# Replacements in a minibinder against a Solirubrobacter diguanylate cyclase

The target is a GGDEF-domain diguanylate cyclase from Solirubrobacter.

Target sequence: MNRRFVLPGPDVGRLLLDRLIAEGVRYGRDFALVRISVPLGTADAIAPLLSACLRDADVIVRWEADELLALLPATDRPGAERAAERLRECVDVKIAVGAAHWVGDTAYDLLARAEPKH

Starting binder: MSELEKLREEVRRELEEAFEKASGVLSAQEVKRIAKRLAKRWGQKKSFKTILRLLQEFIEEYLKEAQ

Predicted complex (target, then binder):
């Protein structure tokens, strides 16, 4: 049996992000996201471990080269900060994280505010 | 058998059963489910970091074998 791990890609990530923004606009629902920079070639090993440190409703996707995106429904600013810290502590591997709570932003502005700190 | 060796075997078993049910392809959400179930069974605060370390070891082994 050929064993491998699968992670949703950027297209799925963008669909989910646009959905969260639309729900925020229409229903006033909070959410946050975290961008996670990982060492070269480590995303497939690290993503499942980071997922294990998140809530059941949270989703992690492949985003850019050696970058993951975690989408955090029903999450306010303190919750986003706690999730970022939890992710930093989740793995022994050196990662950089940036978190942002949605405050009516476009997807572009929200993602820019979550740029990982190296 | 030590407690650590018992946990290691349980992590292996959970991953192998999950791979079998999923025809060799696991999502990050399935690994999340495994980790949380094991932590609940083994005492979440004391076992979670050890479970993550064991998961990492097996995941790295599986990824090497796939190459």
């Amino acid at each position: 049996m050929n064993r491998r791990f699968v992670l949703p890609g950027p297209d799925v990530g963008r669909l989910l992000l646009d959905r969260l923004i639309a729900e925020g606009v229409r229903y006033g629902r909070d959410f946050a996201l975290v961008r996670i920079s990982v060492p070269l070639g480590t995303a497939d090993a690290i993503a499942p471990l980071l997922s294990a440190c998140l809530r059941d409703a949270d989703v992690i996707v492949r985003w850019e080269a050696d970058e993951l995106l975690a989408l955090l429904p029903a999450t306010d600013r303190p919750g986003a900060e706690r999730a970022a810290e939890r992710l930093r502590e989740c793995v022994d591997v050196k990662i950089a994280v940036g978190a942002a709570h949605w405050v009516g932003d476009t997807a572009y502005d929200l993602l820019a505010r979550a740029e990982p700190k190296h | 058998m030590s407690e650590l060796e018992k946990l290691r075997e349980e992590v292996r078993r959970e991953l192998e059963e999950a791979f079998e049910k999923a025809s060799g392809v696991l999502s990050a959400q399935e690994v999340k489910r495994i980790a949380k179930r094991l932590a609940k069974r083994w005492g979440q605060k004391k076992s979670f970091k050890t479970i993550l370390r064991l998961l990492q070891e097996f995941i790295e082994e599986y990824l090497k074998e796939a190459q």

All structures and effects on binding are computed predictions, not measurements.

## F48I

F48, in the binder's third helix, rests against target A52. The predicted verdict on F48I is an impaired binder. Isoleucine makes no stable target contact, and binder I59 and Y62 also lose packing. The shorter, branched side chain may not reach the surface that the ring covers.

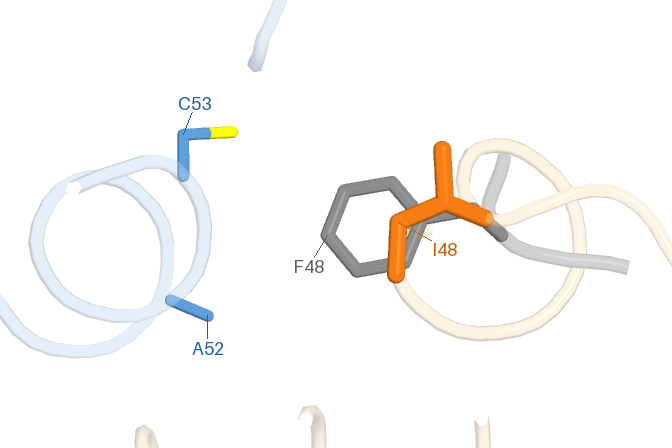
F48I near target A52 and C53, with the old side chain gray, the new one orange and target residues blue. Dashes in these pictures mark polar contacts in a single prediction; the text goes by what most predictions agree on, which may be fewer bonds.

## K36M+F48Y

K36, in the binder's second helix, hydrogen-bonds to the target's L54 backbone and forms a salt bridge with D56; binder F48 touches target A52. The computed call is much worse. Y48 keeps that packing and adds a backbone hydrogen bond, but M36 has no lasting contact. Losing lysine's charged tip is a plausible cause, although the pair leaves this unresolved.

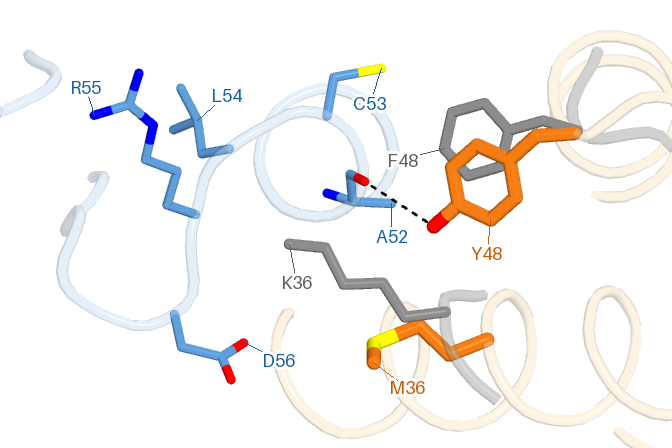
K36M+F48Y beside target residues A52 to D56.

## A28Y+A35I

In the binder's second helix, A28 hydrogen-bonds through its backbone to target S51, and A35 grazes target A52. A28Y+A35I is predicted to impair binding severely. Y28 bonds to the target's V6 backbone and contacts L7, P8, P48, S51 and I60, while I35 meets target L49 and A52. The added bulk may displace the helix, since binder K32 and K36 lose backbone hydrogen bonds to the target.

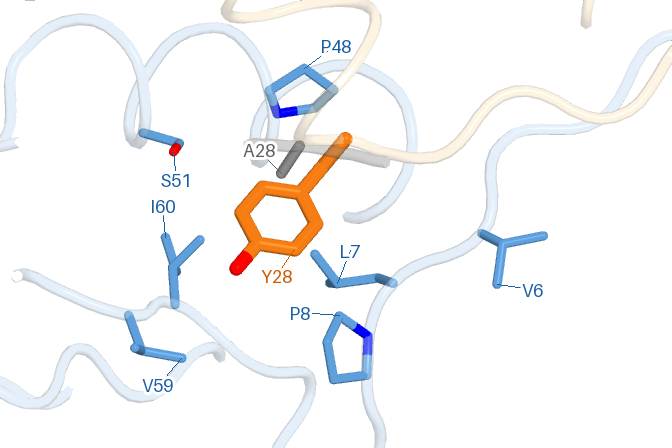
A28Y with target V6, L7, P8, P48, S51 and I60.

## F48M+Q56L

Binder F48 and Q56, both in the third helix, lie against target A52 and L49, respectively. The modelled verdict is a greatly impaired binder. L56 touches target A45 as well as L49, but M48 makes no persistent contact. Removal of either the ring or the polar amide could be responsible.

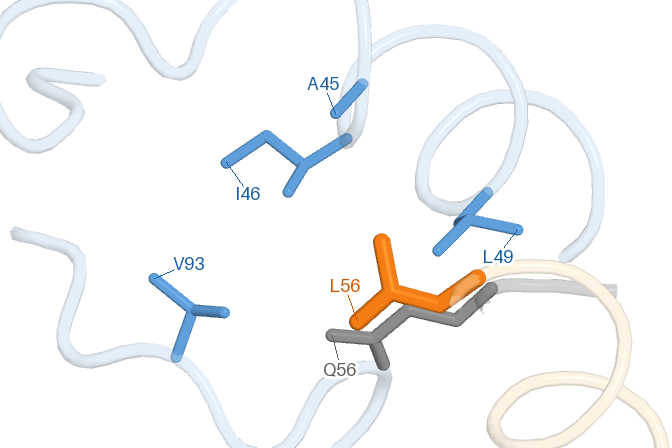
Q56L with target A45, I46, L49 and V93.

## E16Y+A28I

E16, in the binder's first helix, only brushes target R3, and the backbone of binder A28 bonds to target S51. This candidate is predicted to be far worse than the parent. Y16 finds no stable partner, while I28 contacts target F5, L7, A47 and P48 without the S51 bond. Crowding at position 28 is again possible, but is not tested alone.

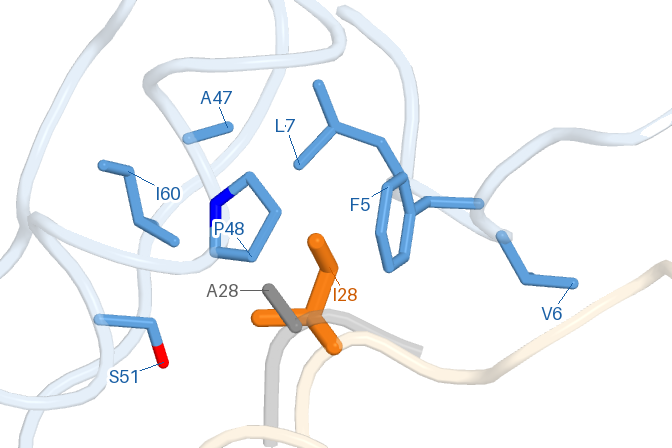
A28I among target F5, L7, A47, P48 and S51.

## K32N

K32, in the binder's second helix, lies along target S51, A52 and R55 and hydrogen-bonds to the R55 and D58 backbones. K32N is expected to weaken binding. Asparagine bonds to the target's S51 and L54 backbones instead and loses R55 and D58. This loop appears to prefer a longer, positively charged donor.

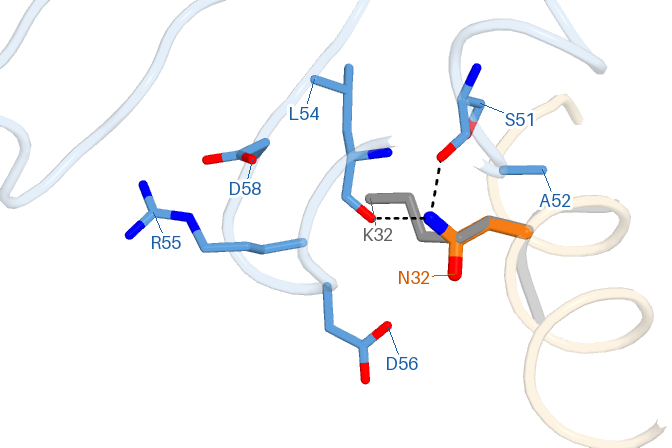
K32N with target S51, A52, L54, R55, D56 and D58.

## K36Y+K49N

Binder K36 engages target L54 and D56, and K49, in the third helix, hydrogen-bonds to the target's E89 backbone. The predicted verdict is a severely impaired binder. Y36 bonds to the target's A52 and L54 backbones but cannot form the salt bridge, and N49 loses steady contact. Removing positive charges near acidic target residues may explain the decline.

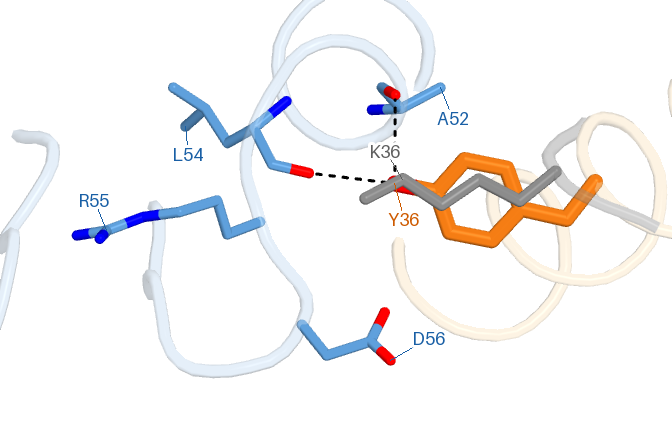
K36Y with target A52, L54, R55 and D56.

## L63F

L63, late in the binder's third helix, packs against target F5, D44 and A45. The computed call on L63F is no appreciable difference, so the parent stays. Phenylalanine touches the same residues, suggesting room for a larger hydrophobic group but no reward for it.

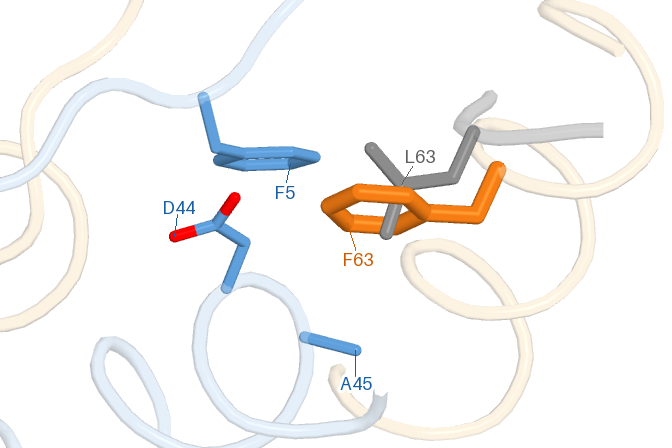
L63F with target F5, D44 and A45.

## Q29P+Y62Q

Q29, early in the binder's second helix, hydrogen-bonds to the target's D58 backbone; Y62, in the third, lies against target R3 and F5. The pair is predicted to reduce binding sharply. P29 merely grazes target S51, and Q62 trades the ring's packing for a hydrogen bond to target R3. Proline's lack of a donor and the missing aromatic surface could both contribute.

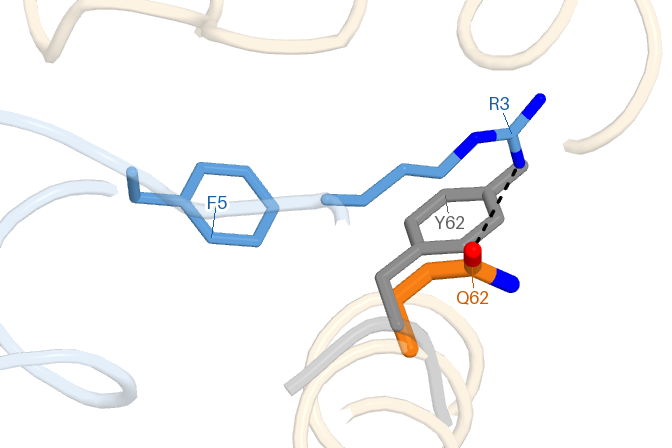
Y62Q with target R3 and F5.

## L26V

L26, in the binder's short strand, makes backbone hydrogen bonds with target R4 and V6 and packs against F5. The modelled verdict is an improved binder, and L26V becomes the parent. Valine keeps the same contacts, while binder L52 gains target C53. The contacts say little about why, but β-branched valine favors strand geometry and may steady the pairing.

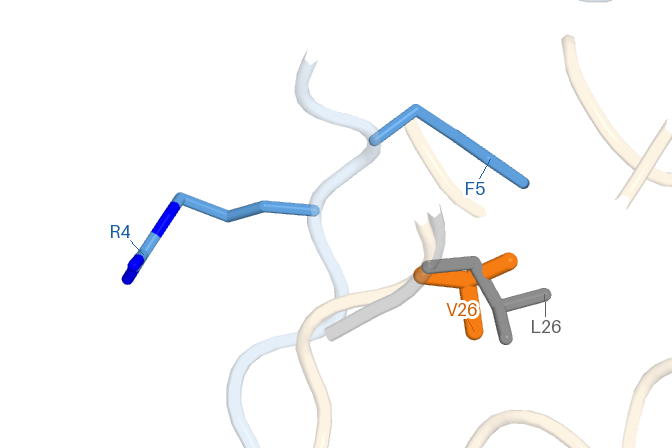
L26V with target R4 and F5.

## K36M

In the new parent, binder K36 hydrogen-bonds to the target's L54 backbone. The predicted call on K36M alone is much worse. Methionine only skims target A52, and nearby binder K32 loses its bond to target D58. Because methionine is similar in length, the loss points to lysine's charged amine, which the earlier methionine and tyrosine candidates also lack.

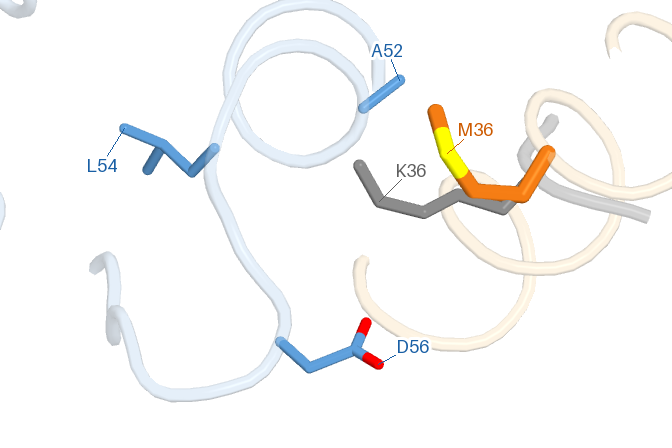
K36M with target A52, L54 and D56.

## V25E+K32R

V25, in the binder's strand, packs against target R4 and V6. Binder K32 lies along target S51, A52, L54 and R55, bonding to the R55 and D58 backbones. V25E+K32R is predicted to improve binding and becomes the parent.

E25 retains the packing and adds a salt bridge to target R4. R32 keeps lysine's contacts and adds hydrogen bonds to target S51 and the D56 backbone, as suits a guanidinium group that donates in several directions. Either replacement, or both, may supply the gain.

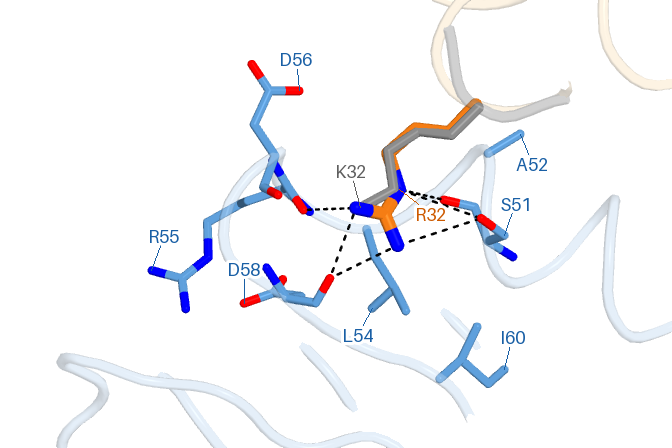
K32R with target S51, A52, L54, R55, D56 and D58.

## L63I

Binder L63 now touches target D44 and A45. The computed verdict on L63I is an equivalent binder, and the parent is retained. Isoleucine also reaches target F5, but binder Q56 loses its hydrogen bond to target D92, and binder E65 its salt bridge to target R3. These changes may offset one another.

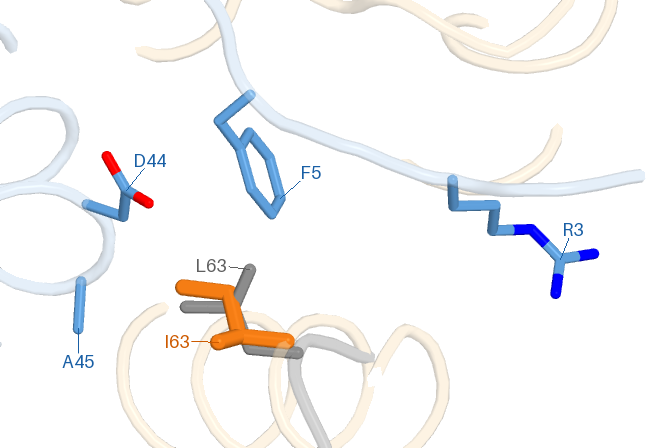
L63I with target R3, F5, D44 and A45.

## Q56H+A66S

Binder Q56 packs against target L49 and bonds to D92, while A66, near the binder's C-terminus, lightly touches target N2 and R3. The predicted call is little difference, leaving the parent in place. H56 keeps the packing but not the bond, S66 bonds to the target's R3 backbone, and binder K49 gains a salt bridge to target D92. Polar contacts seem to be exchanged without net benefit.

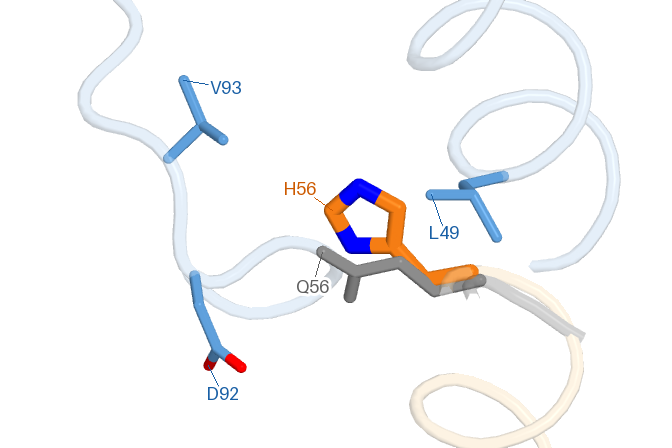
Q56H with target L49, D92 and V93.

## I59L

I59, in the binder's third helix, sits against target F5, A45, P48 and L49. I59L is expected to weaken binding greatly. Leucine loses target A45, and binder F19, R32 and K49 also shed contacts. The two side chains are isomers, so the position of the branch probably determines the fit.

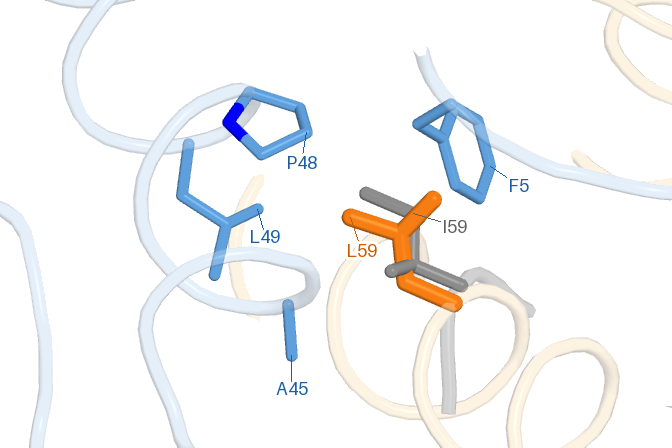
I59L with target F5, A45, P48 and L49.

## F48M+I59L

In this parent, binder F48 only grazes target A52 and C53, while I59 covers target F5, A45, P48 and L49. The modelled verdict is a much poorer binder. M48 has no stable contact, and L59 again misses target A45. I59L causes a large drop by itself, so the effect of F48M remains unclear.

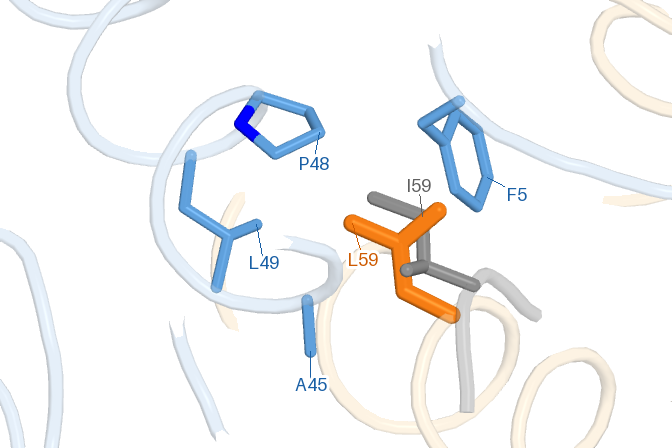
I59L, from the F48M+I59L candidate, with target F5, A45, P48 and L49.

## R33H+A66S

R33, in the binder's second helix, has no lasting target contact, and binder A66 brushes target N2 and R3. The computed call is about the same, and neither replacement is kept. H33 also stays out of contact, while S66 again bonds to the target's R3 backbone. That peripheral bond apparently adds little.

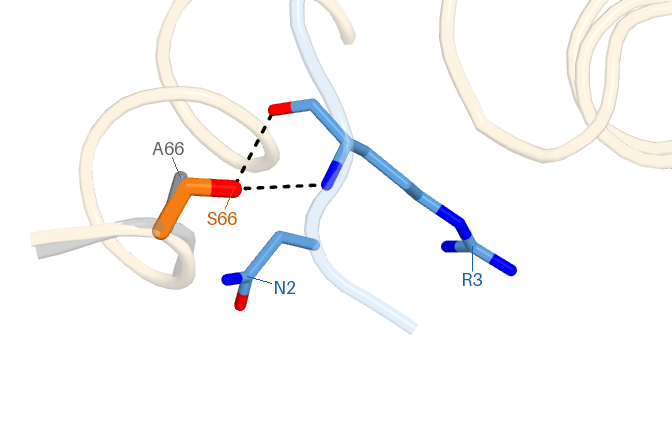
A66S with target N2 and R3.

## Final design and target preferences

The best design carries V25E+L26V+K32R and is predicted to bind far better than the starting binder, with a confidently modelled interface.

Final binder: MSELEKLREEVRRELEEAFEKASGEVSAQEVRRIAKRLAKRWGQKKSFKTILRLLQEFIEEYLKEAQ

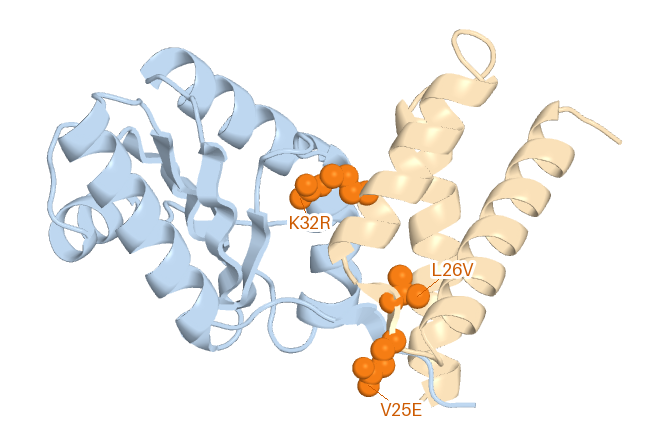
The final complex, with the target pale blue, the binder pale orange and side chains that differ from the start as orange spheres.

The predictions favor a short binder strand whose backbone, at G24 and position 26, pairs with target R4 and V6. Valine is preferred to leucine at 26, and glutamate at 25 complements target R4, although it is tested only with K32R. The target's L54–D58 loop calls for long, positively charged donors, here binder R32 and K36.

The hydrophobic surface around target F5, A45, P48 and L49 is covered by binder F19, V31 and I59, with isoleucine strongly preferred to leucine at 59. Binder position 63 accepts leucine, isoleucine or phenylalanine, and positions 33 and 66 appear tolerant.

The predictions argue against a neutral residue at binder position 36, asparagine at 32 and isoleucine in place of F48. On weaker evidence from paired replacements, they also discourage enlarging binder A28 or replacing Q29, K49 or Y62.